Biochemist: The site on the Link domain of rat hyaluronan and proteoglycan link protein 1 mixes aromatic rings, arginines and exposed backbone. How does a small helical binder cover the greasy parts while still satisfying the polar ones?

The target sequence is VVFPYFPRLGRYNLNFHEARQACLDQDAVIASFDQLYDAWRGGLDWCNAGWLSDGSVQYPITKPREPCGGQNTVPGVRNYGFWDKDKSRYDVFCFT

The starting 64-residue minibinder is NNLSKEEQLRIVDETKERTREAAQALIKLYEAQGGKDKRLERSIERLEYIIEQLIHIYHNIRDQ

Folding the sequences together gives this model.
Amino acid sequence: VVFPYFPRLGRYNLNFHEARQACLDQDAVIASFDQLYDAWRGGLDWCNAGWLSDGSVQYPITKPREPCGGQNTVPGVRNYGFWDKDKSRYDVFCFT
Amino acid sequence: NNLSKEEQLRIVDETKERTREAAQALIKLYEAQGGKDKRLERSIERLEYIIEQLIHIYHNIRDQ
Repeated sequence: VVFPYFPRLGRYNLNFHEARQACLDQDAVIASFDQLYDAWRGGLDWCNAGWLSDGSVQYPITKPREPCGGQNTVPGVRNYGFWDKDKSRYDVFCFT
Repeated sequence: NNLSKEEQLRIVDETKERTREAAQALIKLYEAQGGKDKRLERSIERLEYIIEQLIHIYHNIRDQ
């Protein structure tokens, strides 16, 4: 099961290494793209960007809408890109 | 009105990072005060929402 994770306080505050550890602290592992894609196919929709195991930052959109990139975006696991694992900070997707 | 795509992306990314730093500063204050101030909690949530929106704005500009 894939789930988005962030500390209780401090959205968008995990670099990649902290994100990986945060998933481990939840008895999970940082999710792979294939795992997130499968979850998106199953209906997972989450508006915030999170780290995946390959160092990319992505978010799953099933219903395009204004607060999540706009009504004209294409549904999918949207790839925000590869970011610096030490300096850039996001949330994370975990897999159990 | 004559900002290049590269300049637009830089502005959005820099603003996102400054907003994240502001949220972290307020989180430190919130925790130092015992984690009970509802107005501060709400302010932090609003900053986090702005960060989320700036990520989407960046992504949309880049994909133009």

Structural biologist: Mostly with its second helix, assisted by the first. All the structures and effects on binding here are computed, not measured, and may be mistaken. Each step makes swaps in the working design, the best binder so far, and is compared with it.

Biochemist: Start with R20N/E52N/H56S/N60K. What do the original residues touch?

Structural biologist: Binder R20 meets target Y12, N13 and R89, and E52 forms a salt bridge with target R11. H56 and N60 hydrogen-bond to the target backbone at C47 and G69, respectively. Predicted affinity falls sharply. The variant has no reliable placement, so no single swap can be blamed.

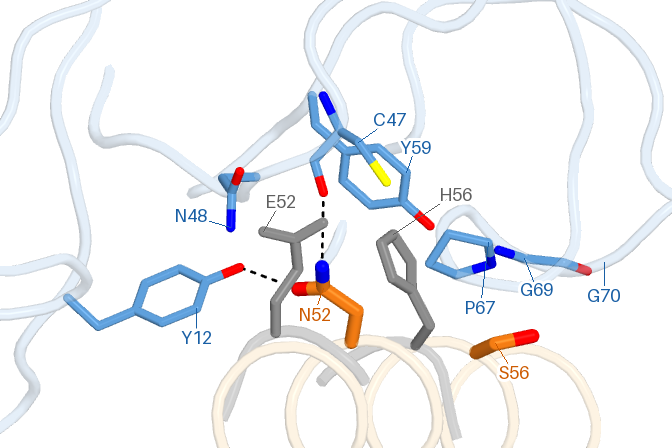
E52N and H56S near target Y12, C47, N48 and Y59, with old side chains gray, new ones orange and target residues blue. Only one of the repeated predictions is pictured each time, with dashes for its possible hydrogen bonds; the discussion ignores those that don't recur across predictions.

Biochemist: What about E31R/E48I/Y58F/H59W?

Structural biologist: Binder E31 grazes target L9, E48 bonds to the target's R11 backbone, Y58 rests on target Y80 and W83, and H59 bonds to target Y59 and N79. The set is predicted to be severely damaging. Its position is uncertain, though stripping polar groups from the interface may contribute.

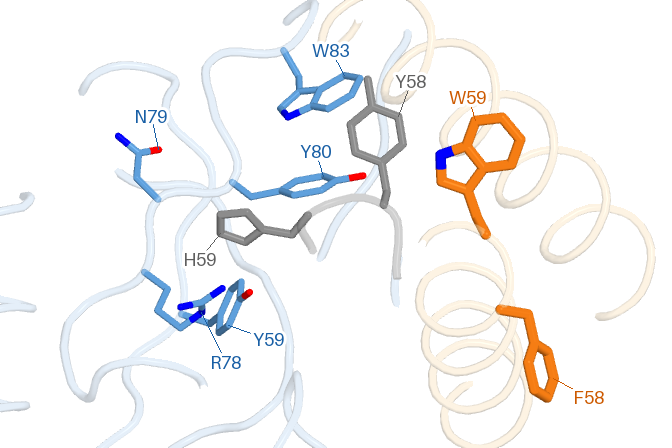
H59W and Y58F, laid onto the earlier design's pose, beside target Y59, R78, Y80 and W83.

Biochemist: And H56Y alone?

Structural biologist: The binder's histidine lies against target C47, Y59, C68 and G69, bonding to the C47 backbone and to Y59. The swap is predicted to be neutral. Tyrosine keeps the backbone bond and much of the packing, apparently enough to stand in. The working design keeps histidine.

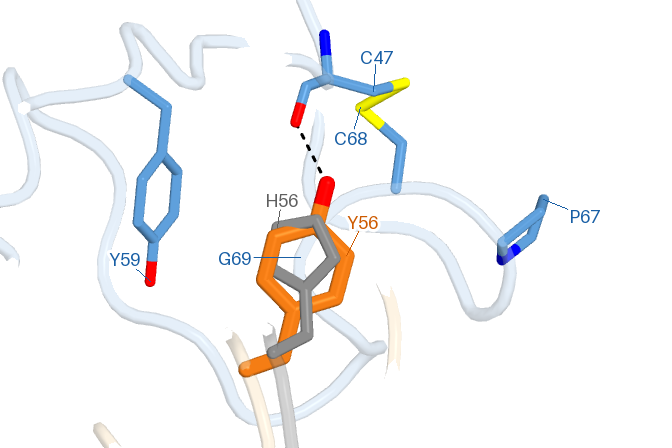
H56Y among target C47, Y59, C68 and G69.

Biochemist: E52D/H56S shortens both side chains.

Structural biologist: Binder E52 reaches target R11 and Y12, while H56 covers the patch around target C68. Predicted affinity falls. Aspartate keeps the salt bridge, but serine trades the ring's packing for backbone bonds to target P67 and G69, which may be a poor exchange.

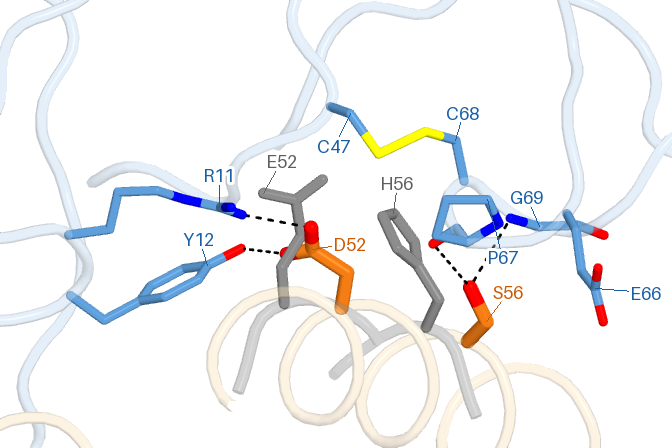
E52D and H56S with target R11, Y12, P67 and G69.

Biochemist: How does Y30D/E31F/E52N/H59F fare?

Structural biologist: Binder Y30, and marginally E31, touch target L9; E52 pairs with target R11, and H59 bonds to target Y59. The combination is predicted to be deleterious. F31 takes over L9 from position 30, but N52 makes only faint contacts and F59 loses the histidine's hydrogen bonds. Any of those losses could matter.

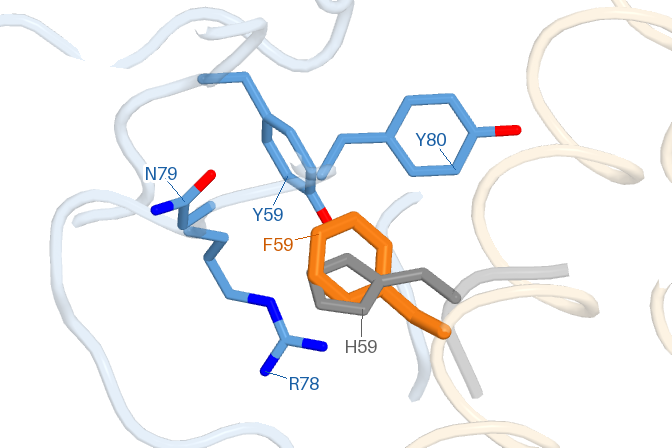
H59F beside target Y59, R78, N79 and Y80.

Biochemist: Y58E/R62K?

Structural biologist: Binder Y58 lies on target Y80 and W83, and R62 bonds to the target backbone at N79 and Y80. Here predicted affinity drops steeply, and no dependable arrangement emerges. Glutamate is probably a poor partner for aromatic rings, and lysine offers fewer donor groups than arginine.

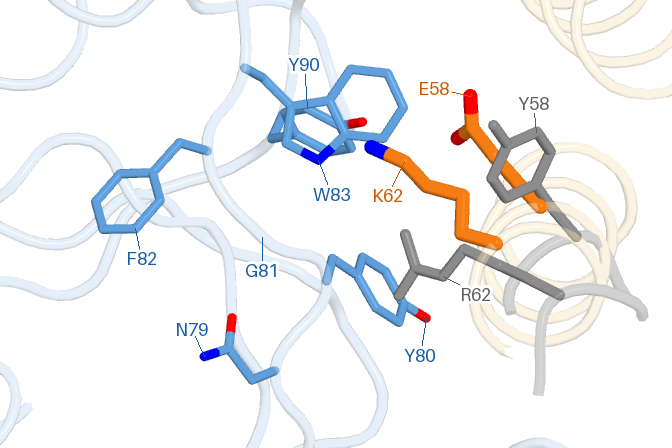
R62K and Y58E near target N79, Y80 and W83.

Biochemist: What does a larger ring do, in H56W?

Structural biologist: It replaces the binder histidine that bonds to target C47 and Y59, and is predicted to be damaging. Tryptophan reaches further, to target I61 and T73, yet binder E52 loses its bond to target Y12, and H59 its bond to target N79. The extra bulk may disturb its neighbours.

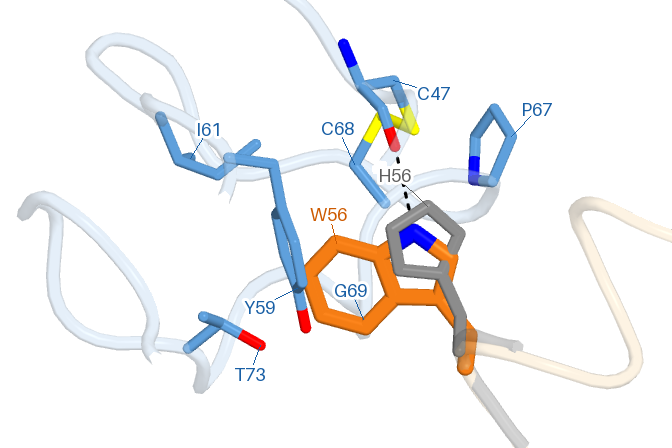
H56W with target C47, Y59, I61 and T73.

Biochemist: Take H59F/R62Q.

Structural biologist: Both original binder residues bond to the backbone of the target strand around N79. Predicted affinity falls. Phenylalanine still leans on target R78 and Y80, but glutamine only brushes Y80. The strand loses these hydrogen bonds, seemingly with little in return.

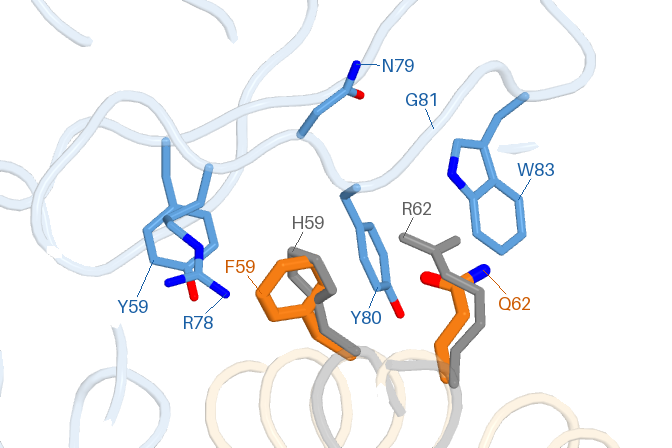
H59F and R62Q along target R78, N79 and Y80.

Biochemist: And H56S by itself?

Structural biologist: Again the binder's histidine starts out against target C47, Y59, C68 and G69. The swap is predicted to be deleterious. Serine manages only a bond to the G69 backbone, so it is probably too small to cover this patch.

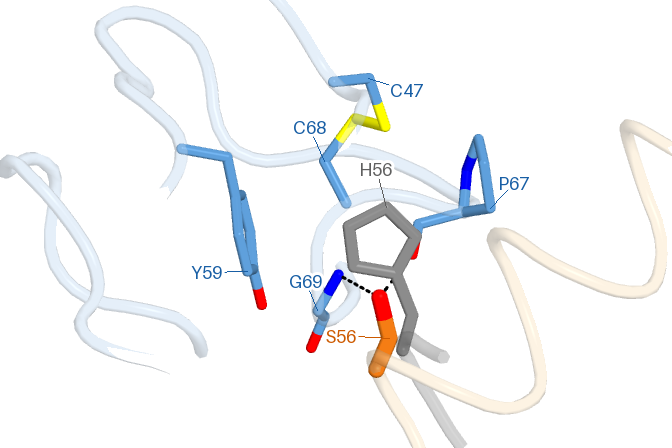
H56S near target C47, Y59, C68 and G69.

Biochemist: What happens with E48Q/I51L/H56V/R62K?

Structural biologist: Binder E48 and I51 touch target R11 and Y12, respectively, while H56 and R62 bond to the target backbone at C47 and around N79. This is predicted to be strongly deleterious. The complex is too uncertain to explain why, although several of the swaps look mild on paper.

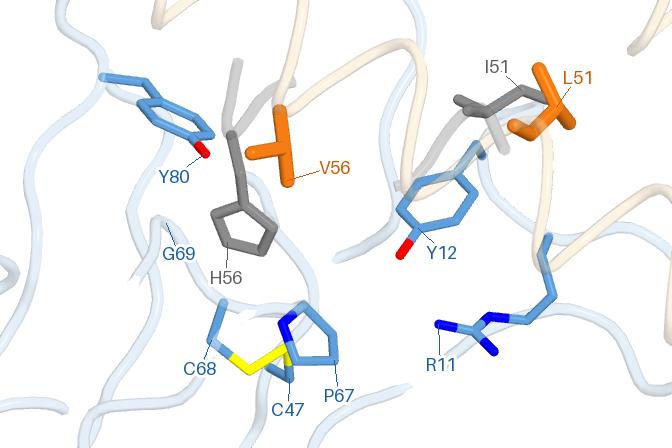
H56V and I51L near target Y12, C47 and C68.

Biochemist: Consider H59M/D63E.

Structural biologist: Binder H59 sits among target Y59, R78, N79 and Y80, and D63 hardly reaches R78. Predicted affinity rises, and this becomes the working design. Methionine gives up the hydrogen bonds but nestles against the same residues, while the longer glutamate forms a salt bridge with R78. Flexible packing and better reach may both help; their shares cannot be separated.

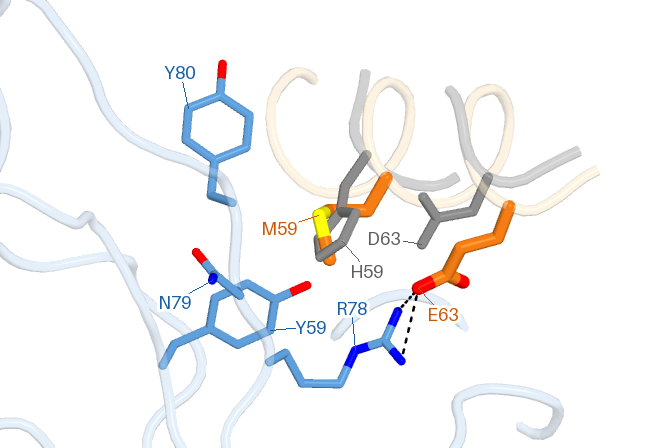
H59M and D63E with target Y59, R78, N79 and Y80.

Biochemist: From there, D13Y/Q53R?

Structural biologist: Binder D13 touches target W83, and Q53 bonds to the target's P67 backbone. The pair is predicted to be damaging. Tyrosine still meets W83, but arginine loses the backbone bond and merely skims target E66, perhaps too loosely to compensate.

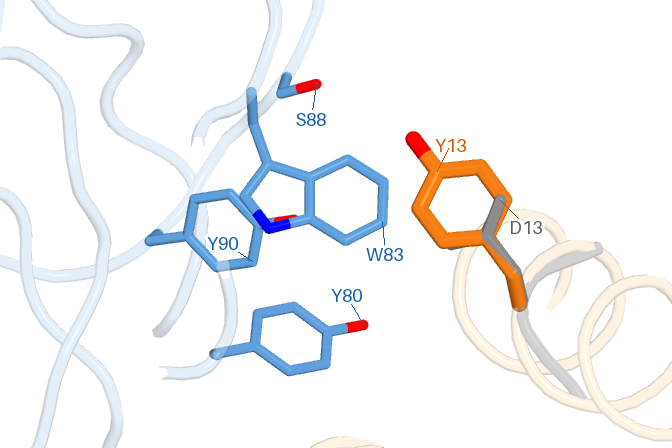
D13Y near target Y80, W83 and Y90.

Biochemist: What about E52N on its own?

Structural biologist: In the working design, binder E52 now bonds to and rests against target N48. The swap is predicted to be beneficial and is carried forward. Asparagine keeps N48 and adds a bond to target Y12, so a compact neutral amide may fit better. Its earlier appearances came with other swaps and a different background, which could have masked this.

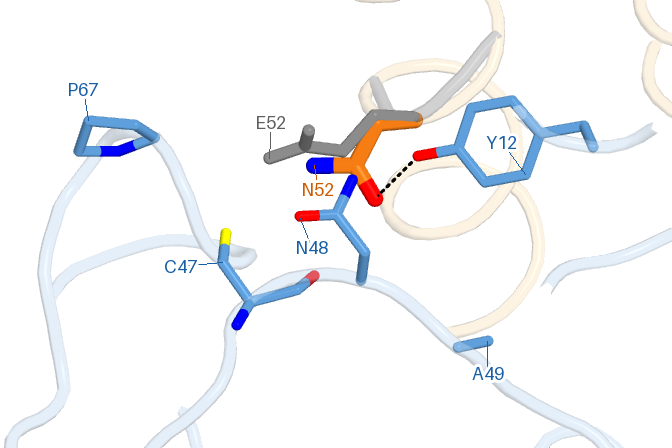
E52N beside target Y12, C47 and N48.

Biochemist: K16M/Y58F?

Structural biologist: Binder K16 lightly touches target Y80 and Y90, and Y58 lies on target Y80 and W83. Predicted affinity falls heavily. Phenylalanine keeps both partners and methionine stays peripheral, while binder R20 loses its hold on target Y12 and N13. These shifts do not readily explain so large an effect.

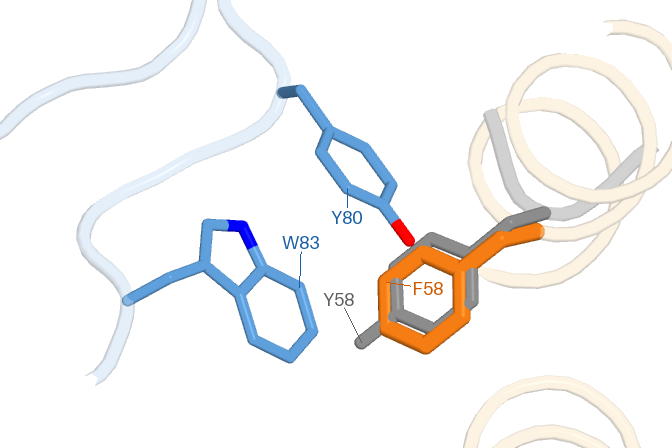
Y58F against target Y80 and W83.

Biochemist: How about H56F/R62Q?

Structural biologist: Binder H56 bonds to target C47 and Y59, and R62 to the target backbone at N79 and Y80. Together they are predicted to be very damaging. Phenylalanine covers the same patch without hydrogen bonding, glutamine scarcely meets Y80, and binder N60 lets go of target G69. The lost polar contacts are the likely cost.

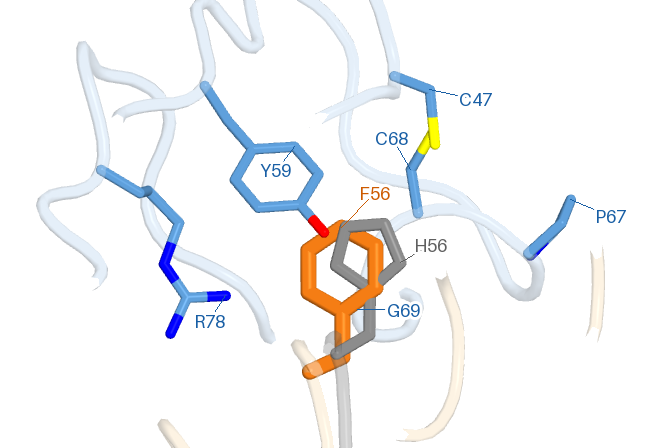
H56F among target C47, Y59, C68 and G69.

Biochemist: And Q24L/I51L/N60Q/E63R?

Structural biologist: Binder Q24 bonds to target N13, I51 touches target Y12, N60 bonds to target G69, and E63 pairs with target R78. A large fall in affinity is predicted, with no trustworthy binding mode. Placing arginine opposite R78 could cause repulsion, but that swap is not isolated.

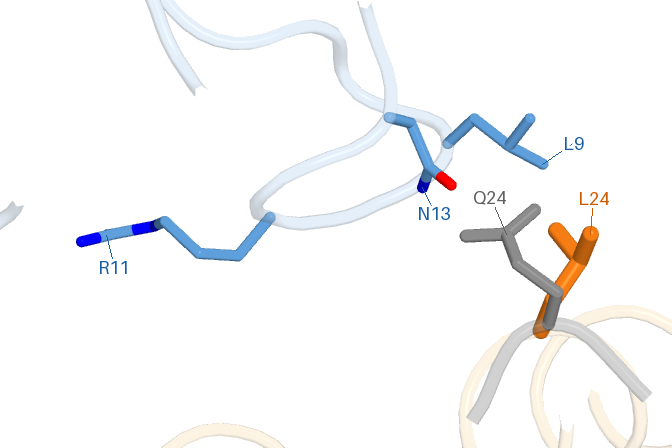
Q24L near target L9, R11 and N13.

Biochemist: What does E31V/Q53L do?

Structural biologist: Binder E31 just grazes target L9, and Q53 bonds to the target's P67 backbone. The result is predicted to be strongly deleterious. Valine remains marginal, and leucine finds no lasting contact. Losing the P67 bond, as with Q53R, may contribute, and binder R20 also loses its bond to target N13.

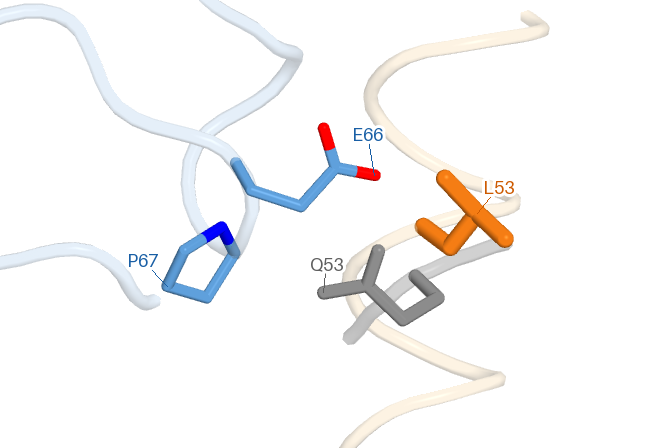
Q53L beside target E66 and P67.

Biochemist: Then K16R/L29I/E45F/I55V?

Structural biologist: Binder K16 skims target Y80 and Y90, I55 presses on both, and L29 and E45 have no consistent target partner. The set is predicted to be advantageous and is kept. Arginine bonds to the target's R89 backbone and lies against Y90, while phenylalanine covers target R8 and L9. Valine retains Y80, and I29 makes no steady contact. The broader interface plausibly helps, though no swap can take sole credit.

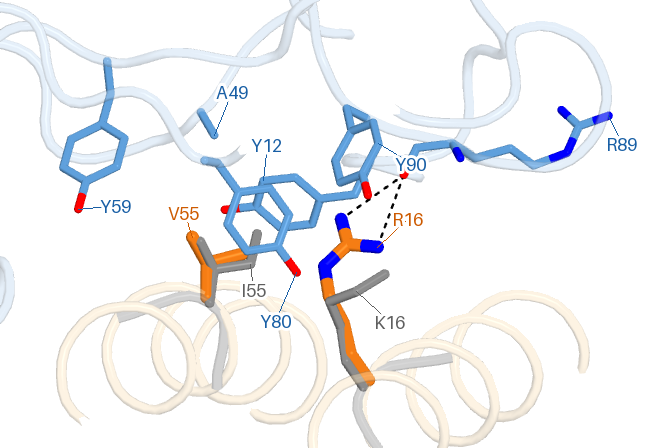
I55V and K16R with target Y80, R89 and Y90.

Biochemist: Which design is best overall?

Structural biologist: That one, carrying K16R/L29I/E45F/E52N/I55V/H59M/D63E. Its interface is confidently modelled, and it is predicted to bind far better than the start.

Its sequence is NNLSKEEQLRIVDETRERTREAAQALIKIYEAQGGKDKRLERSIFRLEYIINQLVHIYMNIREQ

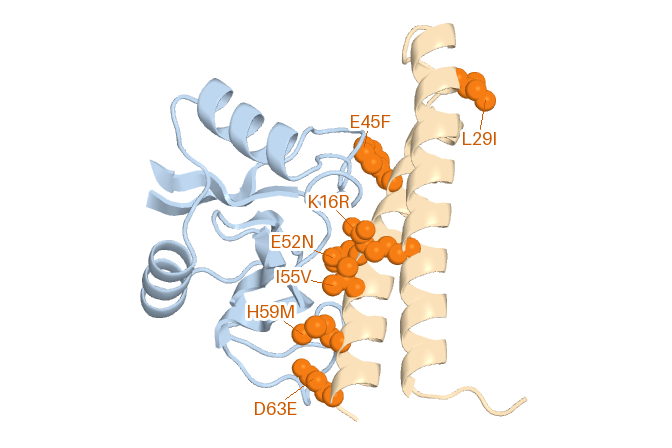
The whole final complex, with the target pale blue, the binder pale orange and side chains that differ from the start as orange spheres.

Biochemist: So what does this target want from a binder?

Structural biologist: The predictions favor nonpolar packing interleaved with hydrogen bonds to exposed backbone. The clearest single-swap evidence is at binder 56, which suits a ring that can bond to target C47, histidine or tyrosine, and at binder 52, where asparagine suits target N48.

The other preferences rest on grouped swaps and modelled contacts. Around target R78 to W83, they favor binder Y58, flexible M59, R62 for the backbone and E63 for the salt bridge. Along target R8 to N13, they favor nonpolar binder F45 and I51 beside polar E48, R20 and Q24. Binder R16, Q53 and N60 supply backbone bonds at target R89, P67 and G69.

The predictions argue against serine or tryptophan at binder 56 and, less directly, against replacing Q53, Y58 or R62, even with a side chain that looks similar.